# Fitting a nanobody to a DUF1330 domain-containing protein

A binder at this site must reconcile oily and charged chemistry. The target, a DUF1330 domain-containing protein from Rhodospirillales, presents hydrophobic side chains from its helices and strands, with arginine, lysine and acidic residues close by. Covering the oily groups is generally favorable, but taking water away from a charge is costly unless a new partner replaces it.

The target sequence: MSAYMIFDVRRGDDRDAMKPYGEKVMSTLEPYGGKIIAASDDVVVREGDWDFDRILIVEFPSMEAAQAWYDSPEYQEILPIRLKANSDQMVIVDGLSAD

The starting nanobody (VHH): QVQLVESGGGLVQAGGSLRLSCAASGRISDLYAMGWFRQAQGKEREFVATILRLNGKTYYTNSVKGRFTISRDDATNTVYLQMNSLKPEDTAIYYCAAQLDYWYSDPEEESDFSYWGQGTQVTVSS

Predicted structure:
């Protein structure tokens, strides 16, 4: 059963600060089966007072895989870069069964 | 590590057309955007057009809208820029560029592109 990580990306002022994170984050996802399935500044707000910059959605093969990725030594090495530079919010949700 | 190889530049008369190609190789499965920037002599490099890998959304600088079309071929990891109705002010070195970062990359912002080709000259004679 897939799990979905949903990022509400809030970009800080220093564009260069995130470059080391951006160069490495995809390689940290690969061993855990993480795949970017949406990444867009074109968020269409149909209802409500949402103020999105970018929404990013990552699919993992399971909640266990998603959590293992987040806690992995490889991701934890680059995570402080993002936490210092940005004001992102992120959740992970279980997917529905395919049956 | 992404390698980008441009081709298709040359000399053309105003009103003519050229098609630029950029083939990507290496660690390409994670590409967010590919596209083209250009630098005329004595000027700063400027955004021309980019295309997103996931959904094919395109971005163009205003001066090329309606004349240039960016497209991609995922089977060959190649991006094309079809340049029609060329003007002398389109004369520049055209650079293929790519970015991997989904988190903060702006597909129109030069400083967010980490990989660059060697450049190909486009000269439009009056």
């Amino acid at each position: 059963m897939s799990a979905y990580m949903i990022f509400d990306v809030r970009r800080g002022d220093d564009r260069d600060a995130m470059k080391p994170y951006g160069e490495k984050v995809m390689s940290t996802l690969e061993p855990y089966g993480g795949k970017i399935i949406a990444a867009s500044d074109d968020v269409v707000v149909r209802e409500g007072d949402w103020d999105f910059d970018r929404i990013l959605i990552v699919e993992f093969p399971s909640m266990e895989a998603a959590q293992a990725w987040y806690d992995s030594p490889e991701y934890q090495e680059i995570l402080p870069i993002r936490l210092k530079a940005n004001s992102d919010q992120m959740v992970i949700v279980d997917g529905l069964s395919a049956d | 590590q992404v390698q980008l190889v441009e081709s298709g530049g040359g000399l053309v008369q105003a009103g003519g057309s050229l098609r630029l190609s950029c083939a990507a190789s290496g660690r390409i499965s994670d590409l967010y955007a590919m596209g083209w920037f250009r630098q005329a002599q004595g000027k700063e490099r400027e955004f021309v057009a980019t295309i997103l890998r996931l959904n094919g959304k395109t971005y163009y600088t205003n001066s090329v809208k309606g004349r240039f079309t960016i497209s991609r071929d995922d089977a060959t990891n190649t991006v094309y820029l079809q340049m029609n109705s060329l003007k002398p002010e389109d004369t520049a070195i055209y650079y293929c560029a790519a970015q991997l970062d989904y988190w903060y990359s702006d597909p129109e912002e030069e400083s967010d592109f980490s990989y660059w080709g060697q450049g190909t000259q486009v000269t439009v004679s009056s």

Residues are numbered sequentially along each chain, not by an antibody scheme. Every substitution is in the nanobody, in its binding loop CDR1 or CDR3, and each mutant is compared with the parent, the best design up to that point. The structures and binding effects may be plausible, but all are computed and none is measured.

## 1. Y102→F

Removing the hydroxyl from CDR3 residue Y102 is predicted to be neutral. The tyrosine lies against target M26 and I36 and makes a backbone hydrogen bond with target R54, whereas phenylalanine only grazes R54. The contacts do not explain why this loss costs so little. The starting design remains the parent.

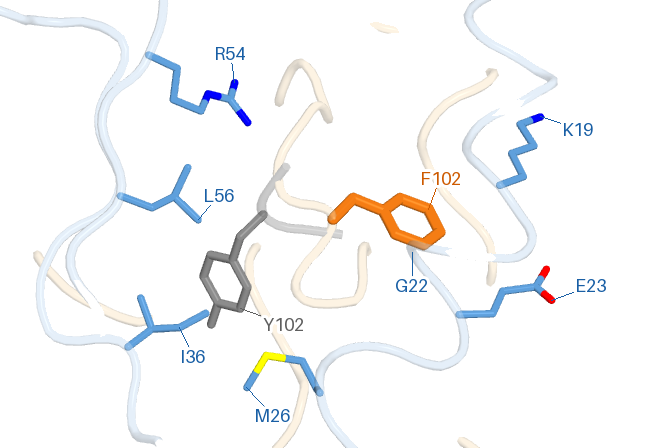
Y102→F near target M26, I36 and R54, with the old side chain gray, the new one orange and target residues blue. In every panel, a dashed line is a polar contact in that particular model; a bond that most other predictions lack is treated as absent in the text.

## 2. L100→I

With L100→I in CDR3, computed binding goes up. Leucine makes only glancing contact with target M26, while isoleucine rests against E23 in the same helix. The side chains are the same size, so branching closer to the backbone probably gives a better fit to the helix surface. I100 is carried forward.

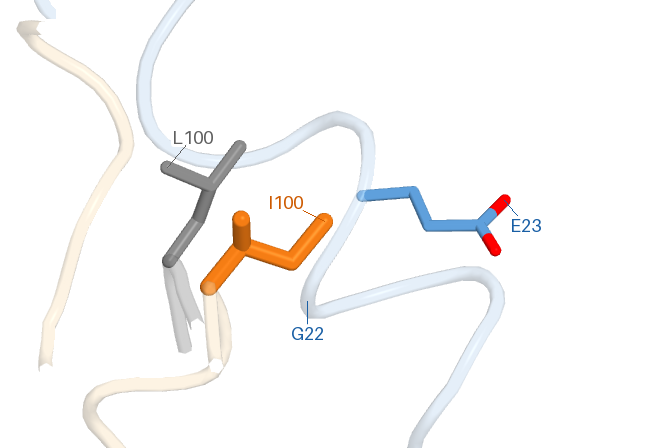
L100→I beside target G22 and E23.

## 3. S29→K and S105→R

This pair, in CDR1 and CDR3 respectively, is predicted to be strongly deleterious. In the parent, S29 brushes target M26 and E30, and S105 has a backbone hydrogen bond with target R54. The mutant cannot be placed reliably, so its contacts are unknown. A long, positive side chain near R54 could cause crowding and repulsion, but the lysine may share the blame. Neither is kept.

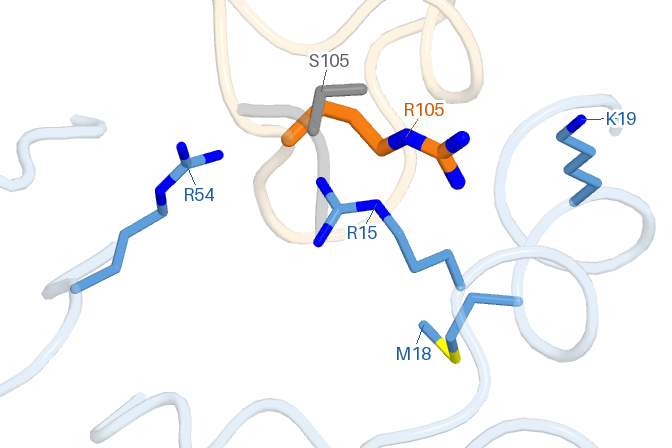
S105→R, laid onto the parent's pose, near target R15, M18, K19 and R54.

## 4. W103→Y

Computed binding goes down when tyrosine replaces CDR3 residue W103. Tryptophan sits among target F7, V25, I36 and L56, a hydrophobic pocket formed by strands and a helix. Tyrosine instead meets target V9, M18, R82, N86 and D88, with a hydrogen bond to D88 and a backbone one with R11. The binder also loses the bond between its S105 and target R54. The new contacts apparently cannot repay leaving the pocket, and W103 stays.

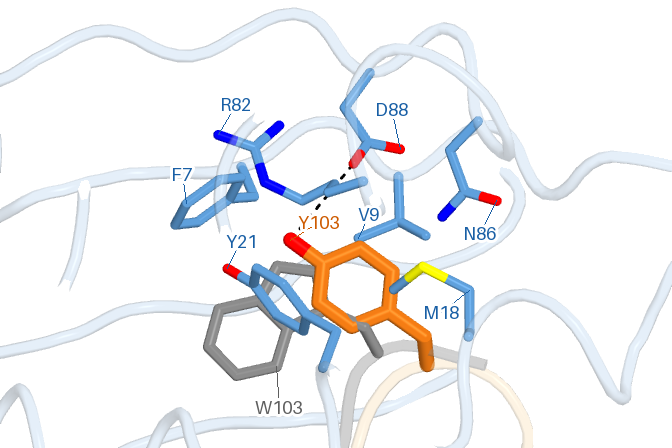
W103→Y among target F7, V9, M18, Y21, R82, N86 and D88.

## 5. W103→I

Isoleucine at the same position is predicted to be harmful. No dependable pose emerges to show what becomes of the contacts with target F7, V25, I36 and L56. Taken with the tyrosine result, this suggests that hydrophobicity alone is insufficient and that the pocket suits tryptophan's large, flat ring system. The parent is unchanged.

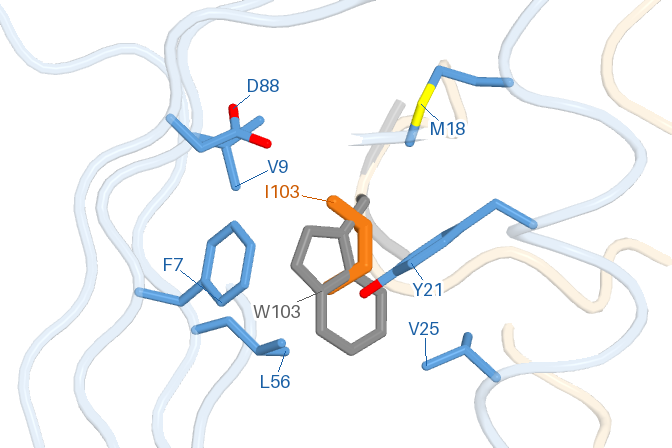
W103→I amid target F7, V9, M18, Y21, V25 and L56.

## 6. D106→Y and D112→W

Making these CDR3 aspartates aromatic is predicted to be deleterious. In the parent, D106 lies at the edge of contact with target R15, and D112 forms a salt bridge with it. The mutant's placement is too uncertain to interpret. Removing negative charge beside an arginine is a plausible cause, though the substitutions cannot be judged separately. Both are dropped.

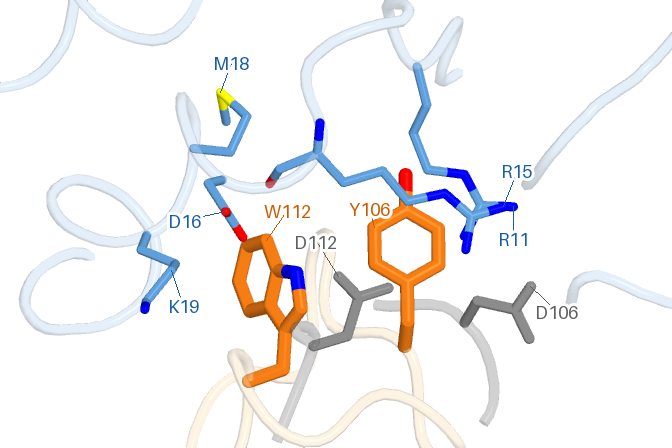
D106→Y and D112→W near target R11, R15, D16, M18 and K19.

## 7. Y102→W

Enlarging the ring at CDR3 position 102 is predicted to be harmless. Tryptophan keeps the contacts with target M26 and I36 and the backbone bond with R54, and also reaches A39. Binder L54, in CDR2, picks up target A38. There seems to be room for a bigger ring but little reward for it, so Y102 remains.

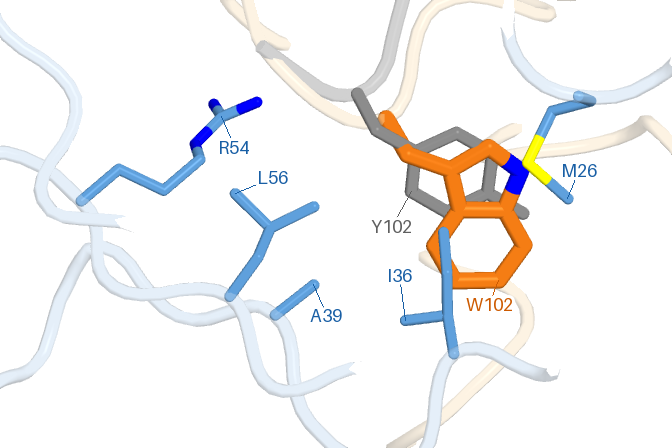
Y102→W against target M26, I36, A39 and R54.

## 8. Y32→I and S111→A

With Y32→I in CDR1 and S111→A in CDR3, computed binding goes down. Y32 leans on target R54 and hydrogen-bonds to it, while isoleucine has no persistent partner. Alanine touches target R15 but lacks the backbone bond that S111 makes with target K19. Either lost polar contact could be responsible, and the parent keeps both residues.

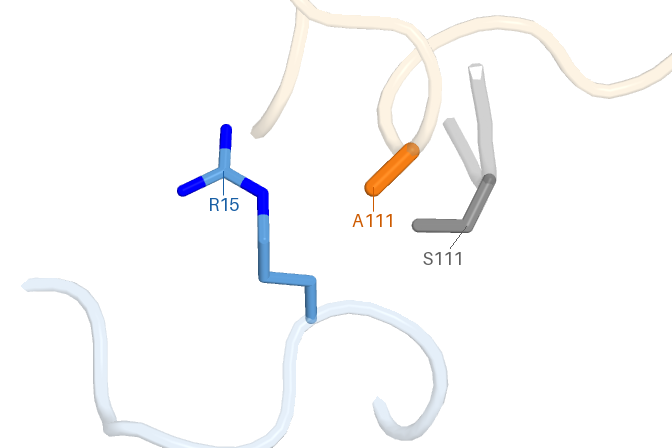
S111→A beside target R15.

## 9. Y104→I

Y104→I, in CDR3, is predicted to be beneficial. In the parent, tyrosine contacts only target M18. Isoleucine keeps M18, fits against target R11 and R15, and forms backbone hydrogen bonds with those arginines. Nearby, binder W103 gains target V9 and R82, and binder Y102 gains A39. A smaller side chain may let this stretch of CDR3 settle more closely. This mutant becomes the parent.

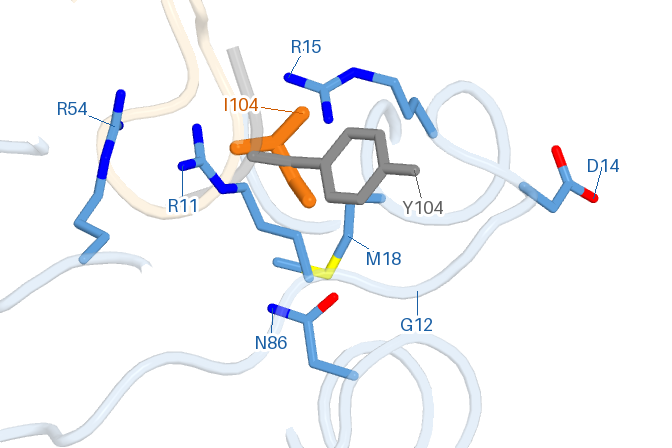
Y104→I among target R11, R15 and M18.

## 10. D30→Y and E109→D

Together, D30→Y in CDR1 and E109→D in CDR3 are predicted to be harmful. Tyrosine keeps the aspartate's contact with target M26, extends along the helix to S27 and E30, and hydrogen-bonds to E30. D109 forms a salt bridge with target R15, where E109 has no lasting contact in the parent. These apparent gains do not account for the result, and the pair is discarded.

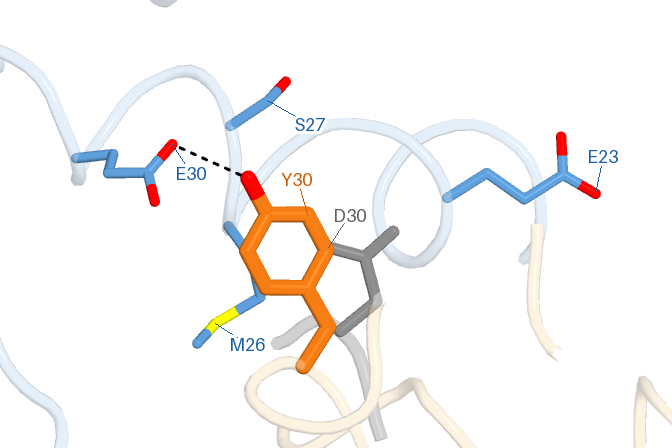
D30→Y beside target E23, M26, S27 and E30.

## 11. S105→V

Computed binding goes down sharply with valine at CDR3 position 105. Serine's backbone bond with target R54 gives way to faint contact with R15 and R54, and neighboring binder I104 loses its backbone bonds with target R11 and R15. Since a side-chain change disturbs backbone interactions, the likely explanation is that the loop needs a small, polar residue here to hold its position. S105 is retained.

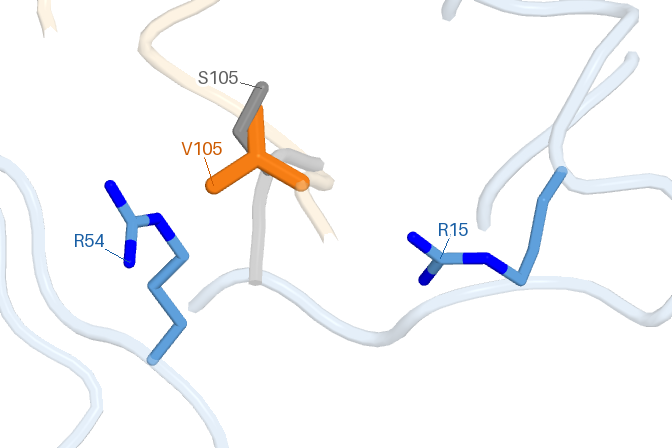
S105→V near target R15 and R54.

## 12. Y102→H

Histidine at CDR3 position 102 leaves computed binding about level. Like tyrosine, it contacts target M26, I36 and A39 and makes the backbone bond with R54. With phenylalanine and tryptophan also tolerated, the identity of the ring seems to matter little. The parent keeps Y102.

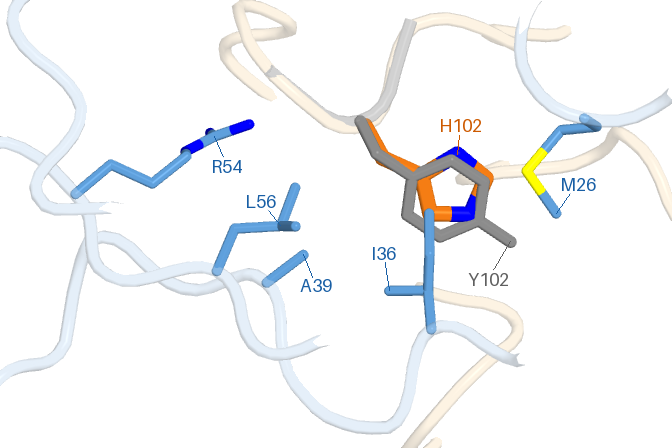
Y102→H against target M26, I36, A39 and R54.

## 13. D112→Y

On its own, D112→Y in CDR3 is predicted to be highly deleterious. Tyrosine lies against target R15 and hydrogen-bonds to it, but the salt bridge is gone. Binder I104 also loses its backbone bonds with target R11 and R15, although binder S105 gains one with R11. A neutral hydrogen bond appears to be a poor replacement for this charge pair, as the earlier mutant containing W112 also hints. D112 stays.

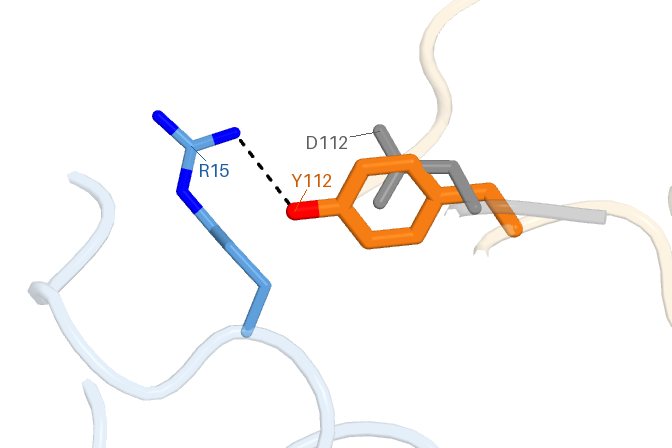
D112→Y beside target R15.

## 14. I100→V and S105→Y

These CDR3 substitutions are predicted to be very harmful. I100 covers target G22 and E23, whereas the shorter valine scarcely reaches G22. Y105 lies against target R54 without serine's backbone bond to it, and forms one with target R11 as binder I104 loses its own. The result fits a need for serine at 105, but poorer packing at 100 may contribute. Neither is adopted.

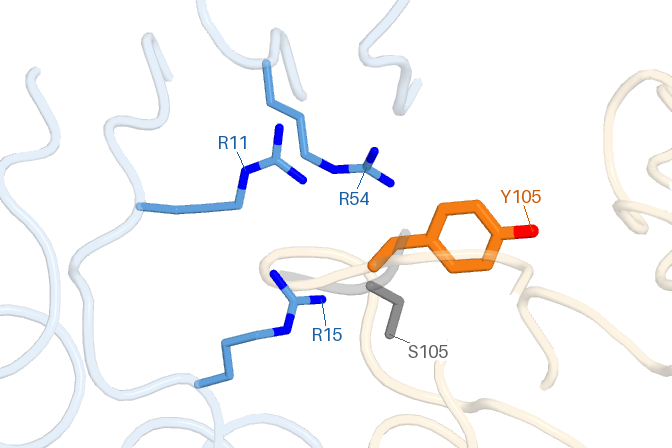
S105→Y among target R11, R15 and R54.

## 15. M34→T and I104→T

With M34→T in CDR1 and I104→T in CDR3, computed binding goes up. Neither residue at 34 makes sustained contact with the target. T104 still meets target R11 and M18, but lacks isoleucine's R15 contact and backbone bonds, so the contacts offer no clear reason for the gain. A small, polar side chain may suit the nearby arginines, or T34 may act indirectly through the nanobody's fold. Both pass into the new parent.

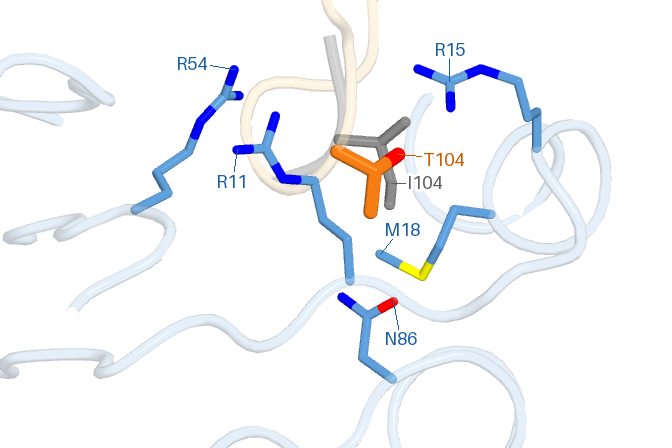
I104→T among target R11, R15 and M18.

## 16. D106→N and Y115→R

This CDR3 pair is predicted to be neutral. Position 106 remains peripheral, just skimming target R15 with either residue. Y115 rests on target E23 and hydrogen-bonds to it, while arginine forms a salt bridge there instead. Binder S29 meanwhile loses a hydrogen bond to target E30. The exchanges may roughly cancel, and the parent stands.

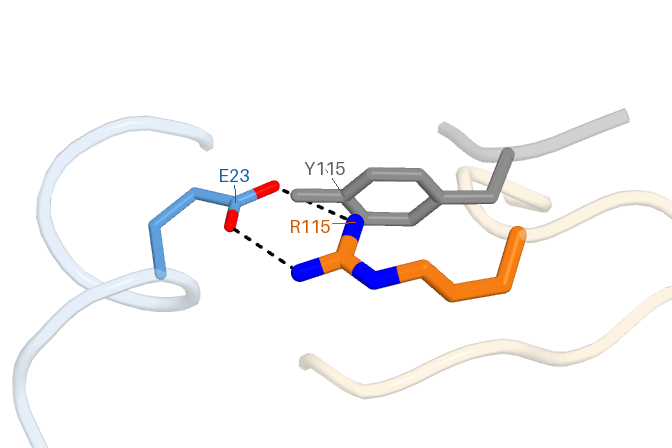
Y115→R beside target E23.

## 17. D30→Y and T104→I

Combining D30→Y in CDR1 with T104→I in CDR3 is predicted to be deleterious. Y30 again reaches beyond target M26 to S27 and E30, and I104 regains its contact and backbone bond with target R15. However, binder S29 and Y115 lose their hydrogen bonds to target E30 and E23, respectively. Y30 is suspect because both mutants carrying it fare worse, but it is never tested alone. Neither substitution is kept.

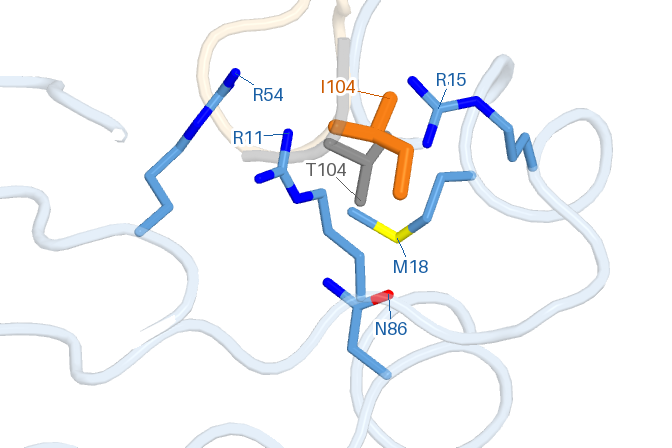
T104→I among target R11, R15 and M18.

## 18. Y32→G and S111→T

Computed binding goes down steeply with Y32→G in CDR1 and S111→T in CDR3. Y32 lightly touches target A39 and R54 in this parent, and glycine makes no regular contact. Threonine stays near target K19 but loses serine's backbone bond. Binder R27 and S29 also lose their salt bridge and hydrogen bond with target E30. Glycine may loosen CDR1, though threonine's share cannot be separated. The pair is rejected.

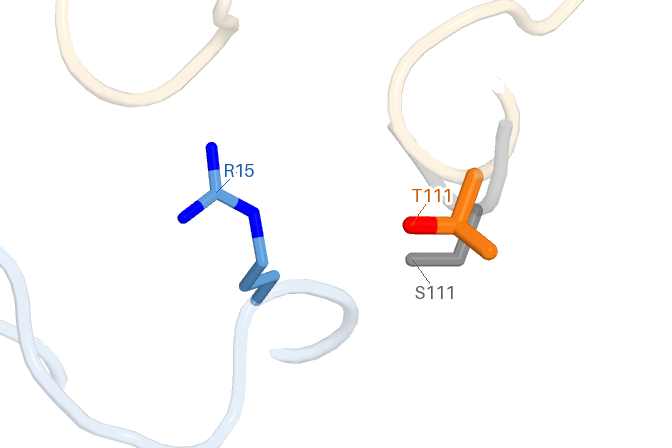
S111→T near target R15.

## What this target wants from a binder

The best design overall is mutant 15, which differs from the start by M34→T, L100→I and Y104→T. Its computed binding is far better than the starting design's, and its modelled interface is moderately confident.

Its sequence: QVQLVESGGGLVQAGGSLRLSCAASGRISDLYATGWFRQAQGKEREFVATILRLNGKTYYTNSVKGRFTISRDDATNTVYLQMNSLKPEDTAIYYCAAQIDYWTSDPEEESDFSYWGQGTQVTVSS

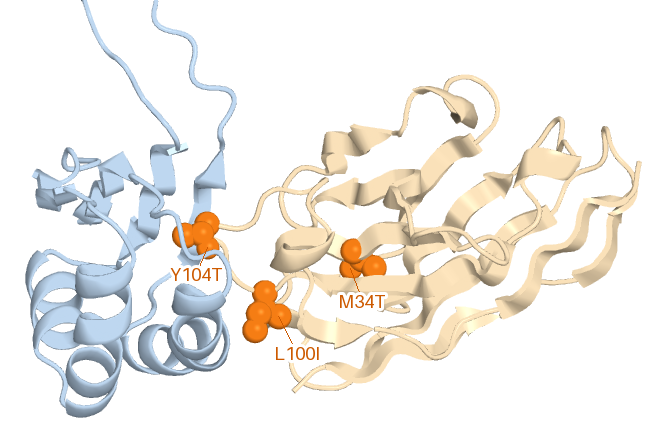
The final complex, with the target pale blue, the binder pale orange and side chains that differ from the start as orange spheres.

The predictions favor an interface carried by CDR3. At its center, binder W103 fills the pocket lined by target F7, V9, M18, Y21, V25, I36, L56 and R82. Around it, they favor isoleucine over leucine at 100, against target G22 and E23, and a compact residue at 104, beside target R11 and M18. Isoleucine improves on tyrosine there, and threonine does better still when paired with T34. Position 102 accepts every aromatic ring tried.

At the charged rim, the predictions favor serine at 105, for its backbone bond with target R54, and aspartate at 112, for its salt bridge with target R15. Binder Y32 and S111 are worth keeping, although they are only ever changed together. The final model also pairs binder R27 and S29 with target E30, binder K57 with target D42, and binder Y115 with target E23.

The predictions argue against a smaller residue at 103, a larger one at 105, loss of the negative charge at 112 and, less certainly, tyrosine at 30. They also caution against judging by contacts alone, since a mutant can add interactions and still fall in computed binding.